Designing a nanobody against a Leptolyngbya DM13 domain

The target is a DM13 domain-containing protein from an unclassified Leptolyngbya, possibly just one domain of that protein.

Target sequence: MSTFSGLEGHTTTGSIGVAVIAGVGGDLAFQNFQTDADTSDLRAYLTIRGDLSKRTVDLGALQQTSGSFNVPFPDDTDISLFNVLIVKSGDRCIGKAHIA

Starting nanobody, 119 residues: QVKLQESGGGLVQPGESLTLSCAVSVRGYDILDMGWYRQAPGKQREMVASITRRGSPDYLDSVKGRFTVSRDNTKNTVKLQMNSLKPEDTAIYYCNADLRRGPDDPDYWGQGTQVTVSS

Modelled complex:
Amino acid sequence: MSTFSGLEGHTTTGSIGVAVIAGVGGDLAFQNFQTDADTSDLRAYLTIRGDLSKRTVDLGALQQTSGSFNVPFPDDTDISLFNVLIVKSGDRCIGKAHIA
Amino acid sequence: QVKLQESGGGLVQPGESLTLSCAVSVRGYDILDMGWYRQAPGKQREMVASITRRGSPDYLDSVKGRFTVSRDNTKNTVKLQMNSLKPEDTAIYYCNADLRRGPDDPDYWGQGTQVTVSS
């Protein structure tokens, strides 16, 4: 698991883990997630090195915005391609975490 | 040492086609994602197309149906077939390869090849 770092002047904390079940799919496990950013429009992205201009997986709007929860990623995702999770609030990147 | 060599750019008329090719010289490493990015004057570089080692392509919306990316994992070569070219496709096209050898390894870029579609 890896810890969140805040971005663009925001404090974002918590940790992230990856859980994959062969033939079923996988989840990102958010642990103790918190942010001081506006939570009305949080979205998460799997990225390569945090670069939103490269291949990404849009994980969609976060249904929970704090605490511990799972976010599924699409069944056909090759998770090994991605190494940084980015969380955005609206147009602003507010947190990142490396994916092990 | 990683080297990327692009070829296939040029000057064409609207509606014509070009094929870009990029050979990646690397020893002992798996290339996770390969693709093509373009940059027009005064604009930021944007992804045009990329293709994973398993053959899963991803395209910029404005080129879908016109451009096809393909990859030869034996030769570490990525190609971009560009059909129905338009003046807005004019840009320098850069090859990119993502080799994740360690957590902080950078991706790798070619020097670029010019594509010009006359207006």

The site comprises target loop residues Ile48, Arg49, Asp51, Ser53, Lys54, Arg55, Asp76, Asp78 and Phe82, helical Ser80 and Leu81, and Asn83 on a strand. Numbering is sequential along each chain, without an antibody scheme.

All structures, and all gains, losses and ties, are computational estimates rather than measurements. Each candidate is made by editing the incumbent, the best nanobody so far, and is compared with it.

Problem: What happens when Ser50 in CDR2 changes to Trp and Arg100 in CDR3 to Asp?

Solution: The candidate ranks far lower, and no reliable complex emerges. Ser50 hydrogen-bonded to target Arg55, while Arg100 bonded to the backbone of target Ser80 and Leu81. Trp may be too bulky, and Asp cannot donate those bonds, but either edit could be responsible.

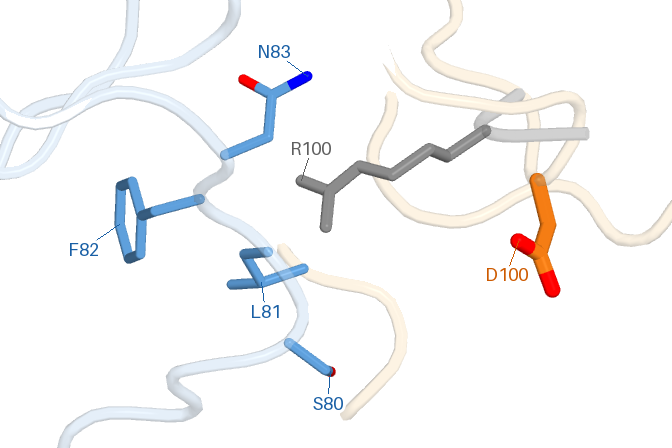
Arg100 to Asp, overlaid on the earlier pose near target Ser80, Leu81, Phe82 and Asn83, with the old side chain gray, the new orange and target residues blue. Here and below, any dashes link polar atoms that lie close in one sampled model; only those that persist from model to model count as bonds in the text.

Problem: How do Ser56 to Arg and Asp58 to Glu, both in CDR2, fare?

Solution: Predicted affinity rises. Arg56 keeps serine's backbone hydrogen bond to target Arg55 and adds a salt bridge and hydrogen bond to target Asp76. Asp58 only grazed target Arg55, whereas the longer Glu packs against it and forms a salt bridge. Together these plausibly outweigh the lost bridge between binder Arg54 and target Asp78. Both edits enter the incumbent.

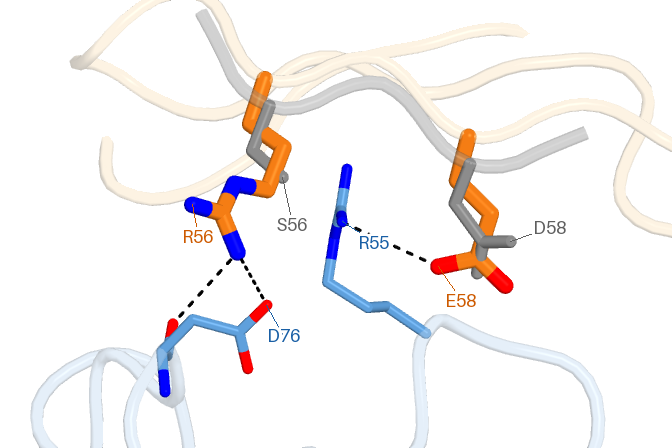
Ser56 to Arg and Asp58 to Glu, with target Arg55 and Asp76.

Problem: Does changing binder Arg54 to Lys in CDR2 matter?

Solution: The ranking is essentially unchanged. Both side chains are positive and only brush target Asp78, so little seems at stake. The incumbent stays.

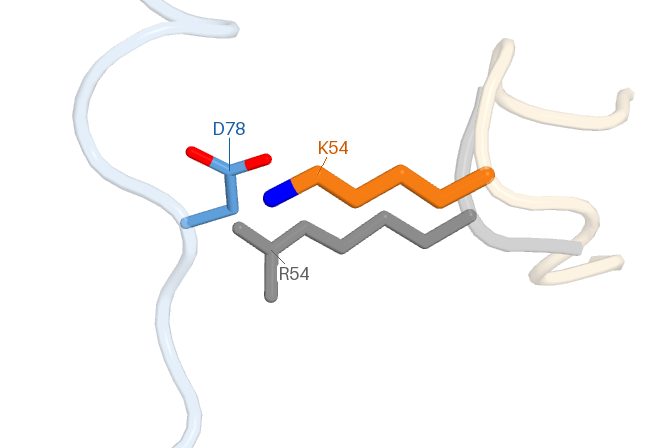
Binder Arg54 to Lys, beside target Asp78.

Problem: What if Arg54 to Lys comes with Leu99 to Val in CDR3?

Solution: This candidate scores above the incumbent and replaces it. Binder Lys54 again only skims target Asp78 and was neutral alone, which points to Val99. Yet neither Leu nor Val holds a steady target contact here, and binder Arg100 moves near the like-charged target Arg49. The contacts do not explain the gain, though a β-branched residue might alter the loop's shape.

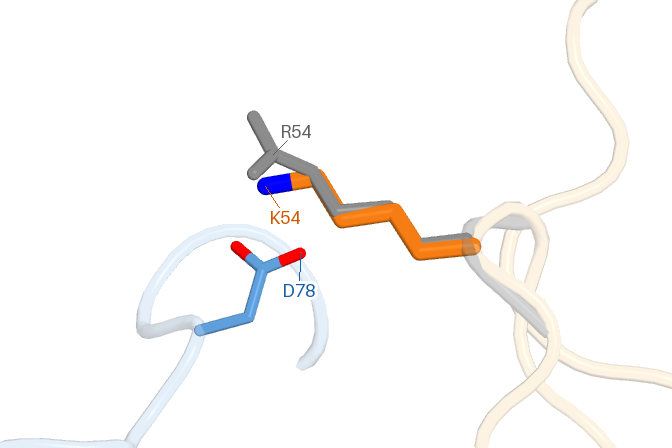
The binder's Arg54 to Lys edit, with target Asp78.

Problem: What does Leu32 to Tyr in CDR1 do?

Solution: The modelled interaction gets stronger. Leu hardly reached target Ser80 and Leu81, but the broad aromatic ring packs against both. Binder Asp33 and Asp98 also settle against target Ile48, while Arg100 gains a hydrogen bond to the target Ser80 backbone and leaves target Arg49's vicinity. Filling this space appears to improve the surrounding fit, and Tyr32 is kept.

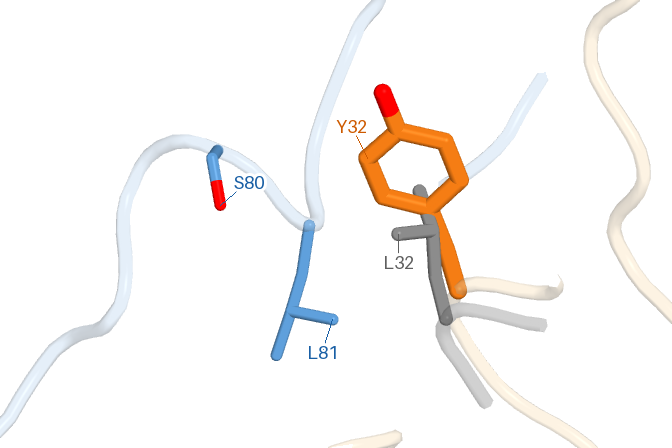
Leu32 to Tyr, with target Ser80 and Leu81.

Problem: What about Thr52 to Tyr in CDR2?

Solution: Predicted affinity falls. Thr packed against target Leu81. Tyr does too and also reaches target Asp78, but binder Arg53 loses its hydrogen bond to target Ser80. The ring may displace its neighbours, so added contact need not mean a better fit. Thr52 stays.

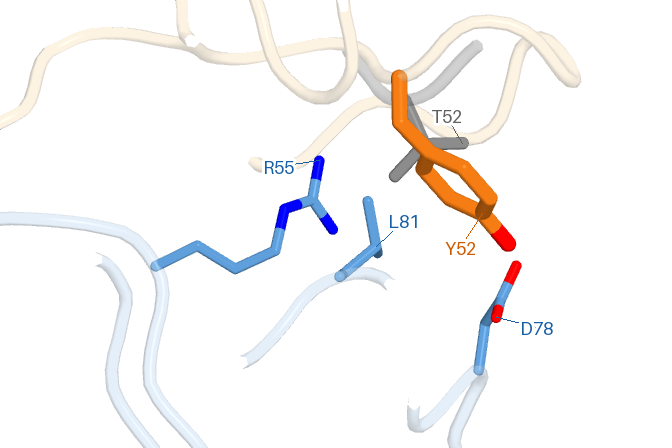
Thr52 to Tyr, among target Arg55, Asp78 and Leu81.

Problem: How does CDR3 respond to Arg100 to His plus Pro106 to Val?

Solution: The candidate scores far below the incumbent. Arg100 bonded to the backbone of target Ser80 and Leu81 and lay against target Asn83, whereas the shorter His scarcely reaches Ser80. Val106, like Pro, only grazes target Arg49. Binder Val99 and Asp105 lose their backbone bonds to that arginine, despite new polar contacts elsewhere. Lost reach and a reshaped loop are both plausible causes.

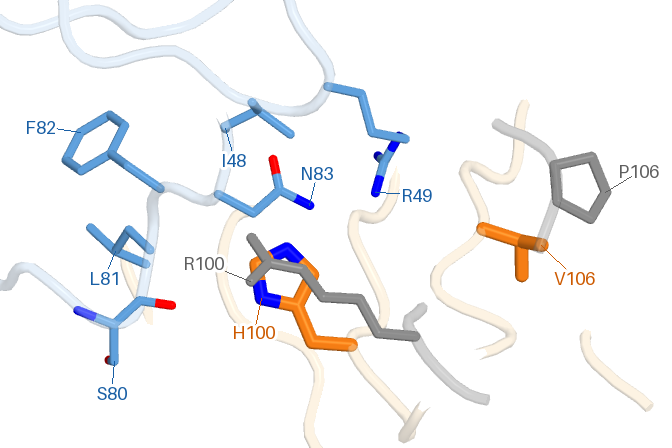
Arg100 to His and Pro106 to Val, with target Ile48, Arg49 and Ser80 through Asn83.

Problem: What follows from Asn96 to Tyr in CDR3?

Solution: The edit is expected to hurt badly, and the model finds no dependable pose. Asn hydrogen-bonded to target Lys54. A large ring probably cannot fit where the compact amide meets that lysine.

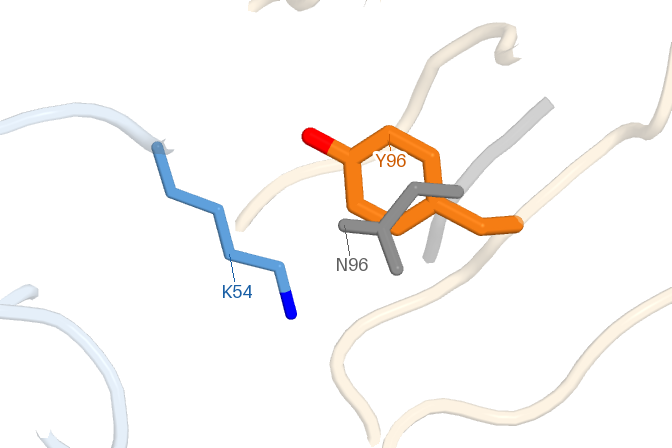
Asn96 to Tyr, beside target Lys54.

Problem: Where do Pro106 to Gln and Asp107 to Tyr, in CDR3, leave the design?

Solution: It ranks far lower, with its placement uncertain. Asp107 formed salt bridges with target Arg49 and Lys54, which neutral Tyr cannot replace. Pro106 had little contact, but its rigid ring may shape the loop, so the effects cannot be separated.

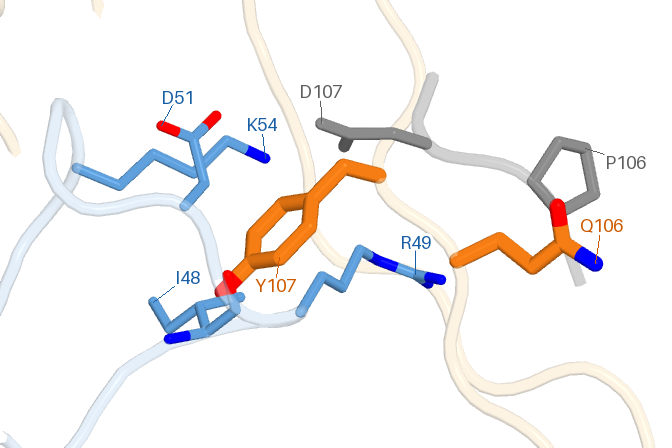
Pro106 to Gln and Asp107 to Tyr, overlaid on the earlier pose near target Ile48, Arg49, Asp51 and Lys54.

Problem: What is the effect of Tyr32 to Thr in CDR1 with Glu58 to Asp in CDR2?

Solution: The modelled interaction gets much weaker. Thr32 gives up the ring's packing on target Ser80 and Leu81, and Asp58 loses its packing and salt bridge with target Arg55. Binder Arg56 also ends up near that like-charged arginine. Both replacements seem too short, though their shares of the loss are unknown.

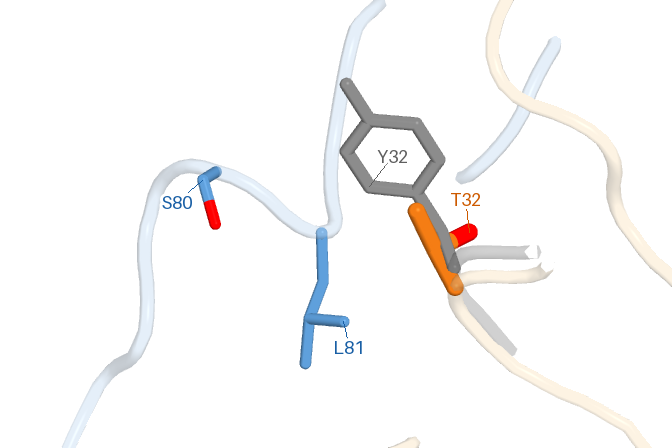
Tyr32 to Thr, with target Ser80 and Leu81.

Problem: How does Ser50 to Asp in CDR2 compare?

Solution: Predicted affinity falls steeply. Asp forms a salt bridge with target Arg55, but serine's hydrogen bonds to it disappear. Binder Glu58 stops packing on that arginine, and Asp33 and Asp98 come off target Ile48. With binder Asp33 and Glu58 already serving it, another acid may crowd the site.

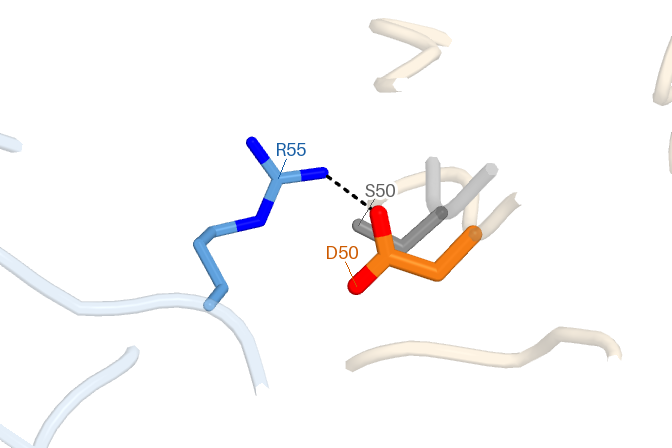
Ser50 to Asp, beside target Arg55.

Problem: What does Asp107 to Gly in CDR3 change?

Solution: The candidate ranks lower. Gly removes a like-charge encounter with target Asp51, but also the salt bridges to target Arg49 and Lys54 and the packing on Arg49. The acid's attractions apparently outweigh its repulsion, and glycine may also loosen the loop.

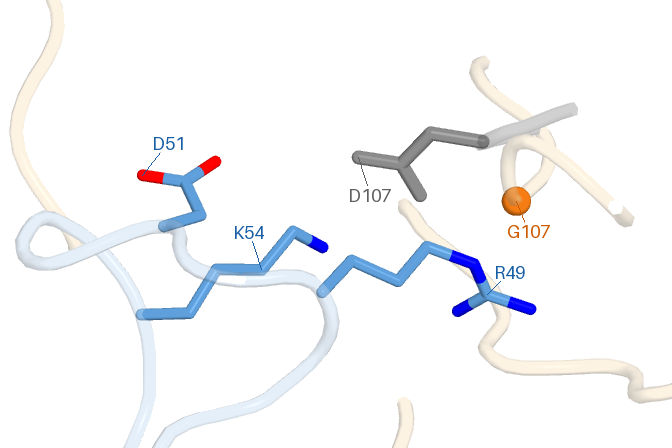
Asp107 to Gly, with target Arg49, Asp51 and Lys54.

Problem: How do Thr52 to Arg and binder Lys54 to Glu, in CDR2, turn out?

Solution: The pair scores far below the incumbent and yields no trustworthy pose. Arg puts a long, charged chain where Thr packed against hydrophobic target Leu81, while Glu brings negative charge near target Asp78. Either could disrupt the fit.

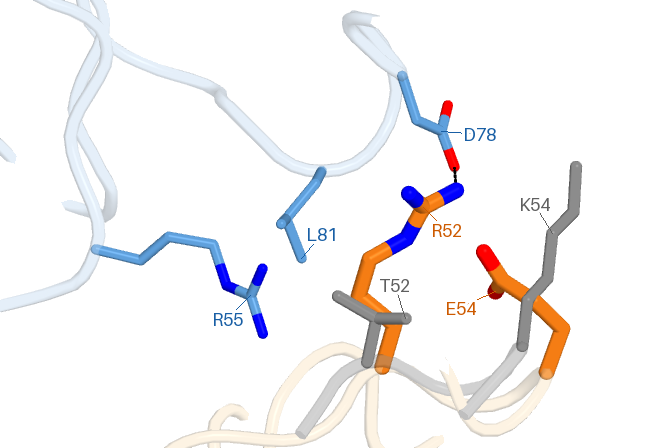
Binder Thr52 to Arg and Lys54 to Glu, with target Arg55, Asp78 and Leu81.

Problem: What results from Pro106 to Thr and Asp107 to Glu in CDR3?

Solution: Predicted affinity drops sharply. Glu keeps the salt bridges to target Arg49 and Lys54 but no longer packs on Arg49, which Thr106, like Pro, merely brushes. Some new contacts form, but binder Tyr32, Asp33 and Tyr37 lose packing on target Ser80, Ile48 and Lys54, respectively. The longer acid or the missing proline may shift the whole interface.

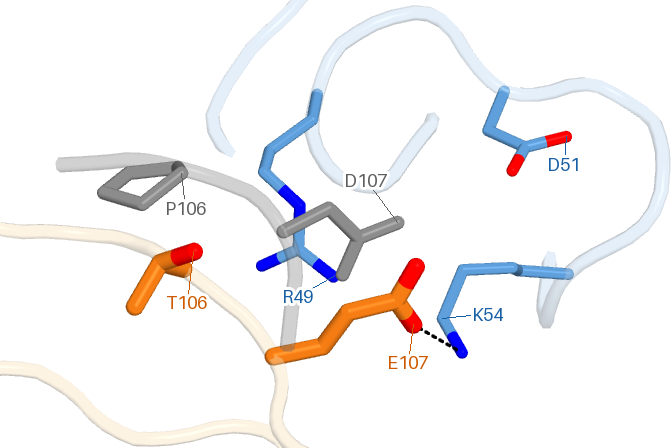
Pro106 to Thr and Asp107 to Glu, with target Arg49, Asp51 and Lys54.

Problem: What about Asn96 to Lys with Pro106 to Leu, both in CDR3?

Solution: The candidate ranks much lower, and its docking is unresolved. Lys96 replaces a hydrogen-bond partner of target Lys54 with a longer side chain of like charge. That looks unfavorable, but losing the proline beside target Arg49 may contribute too.

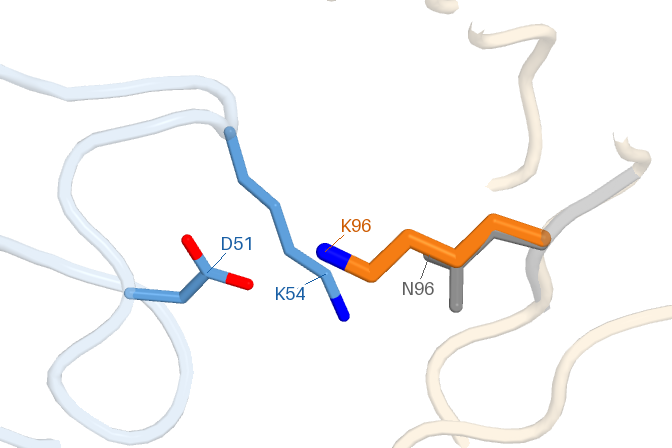
Asn96 to Lys, overlaid on the earlier pose near target Asp51 and Lys54.

Problem: How does Asp98 to His in CDR3 fare?

Solution: This edit is expected to hurt greatly, with no convincing complex predicted. Asp98 packed against target Ile48 and formed a salt bridge with target Arg49. His is bulkier and lacks the negative charge, so it probably cannot fill that role.

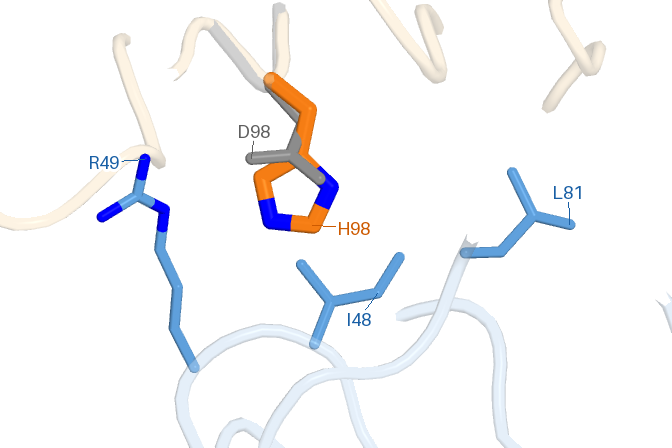
Asp98 to His, overlaid on the earlier pose near target Ile48, Arg49 and Leu81.

Problem: What do Ile51 to Thr and Arg53 to Thr do in CDR2?

Solution: The candidate scores about level with the incumbent, which stays. Position 51 has only glancing contact with target Arg55 either way. Thr53 loses arginine's hydrogen bond to target Ser80, while binder Pro106 gains a backbone bond to target Arg49. The lost bond seems dispensable or compensated, so its loss may not fully explain the earlier Tyr52 result.

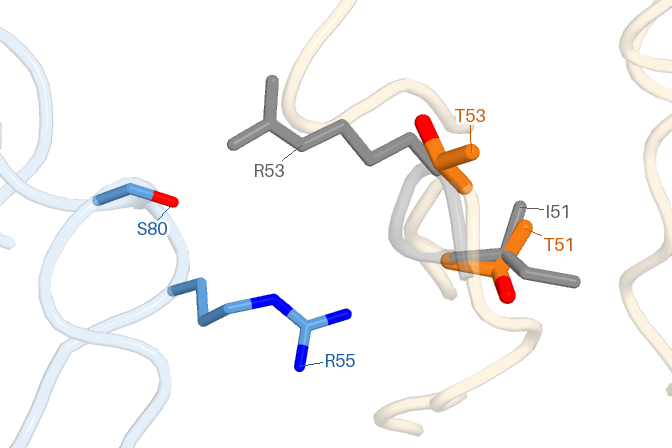
Ile51 to Thr and Arg53 to Thr, with target Arg55 and Ser80.

Problem: What happens with Arg56 to Tyr in CDR2?

Solution: Predicted affinity holds roughly steady, and Arg56 is retained. Tyr loses the salt bridge and hydrogen bond to target Asp76 but keeps the backbone bond to target Arg55. The Asp76 contacts thus appear optional, hinting that Glu58 mattered more in their shared gain.

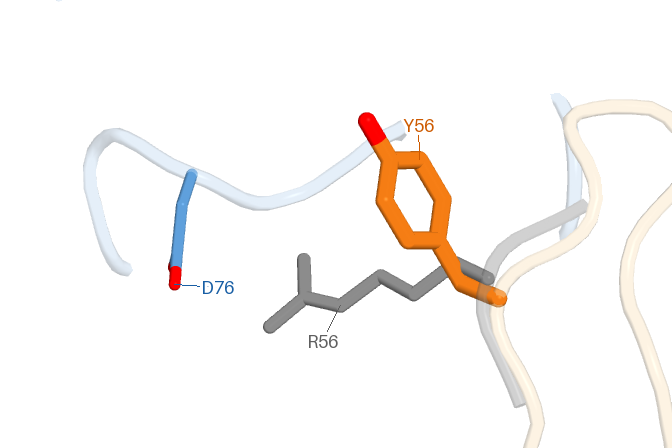
Arg56 to Tyr, beside target Asp76.

The best design overall carries Leu32 to Tyr, Arg54 to Lys, Ser56 to Arg, Asp58 to Glu and Leu99 to Val. It ranks far above the starting nanobody, and its interface is predicted with confidence.

Final sequence: QVKLQESGGGLVQPGESLTLSCAVSVRGYDIYDMGWYRQAPGKQREMVASITRKGRPEYLDSVKGRFTVSRDNTKNTVKLQMNSLKPEDTAIYYCNADVRRGPDDPDYWGQGTQVTVSS

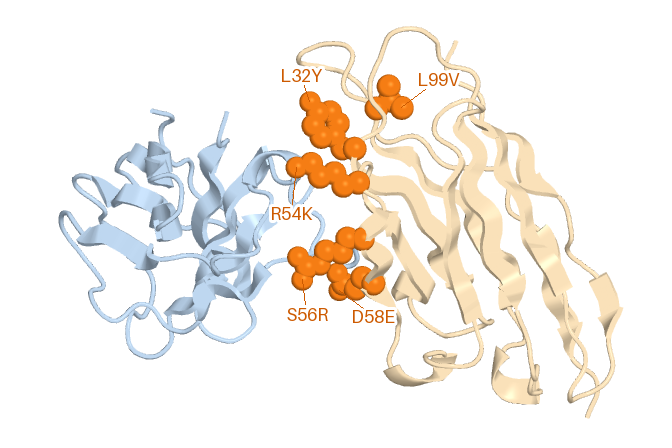
The final complex, with the target pale blue, the binder pale orange and side chains that differ from the start as orange spheres.

The predictions favor a binder that surrounds the target's basic loop with well-placed acids and small polar groups. Target Arg49 and Lys54 are served by binder Asp98, Asp107 and Asn96, each supported by a single-edit comparison, with framework Tyr37 and Trp109 packing on the lysine. Target Arg55 suits binder Asp33, a small neutral Ser50 and an acid with glutamate's reach at 58.

At target Ser80 and Leu81, the models prefer an aromatic ring at binder position 32, a compact Thr52 and, on evidence from paired edits only, a long hydrogen-bond donor such as Arg100. Val is favored at 99 for unclear reasons, while binder positions 51, 53, 54 and 56 tolerate some substitutions.

The predictions argue against bulk at 50, 52 or 96, extra negative charge at 50, and removing the acids at 98 or 107. Pro106 is prudent to keep, since every candidate lacking it ranks far lower, although it was never changed alone.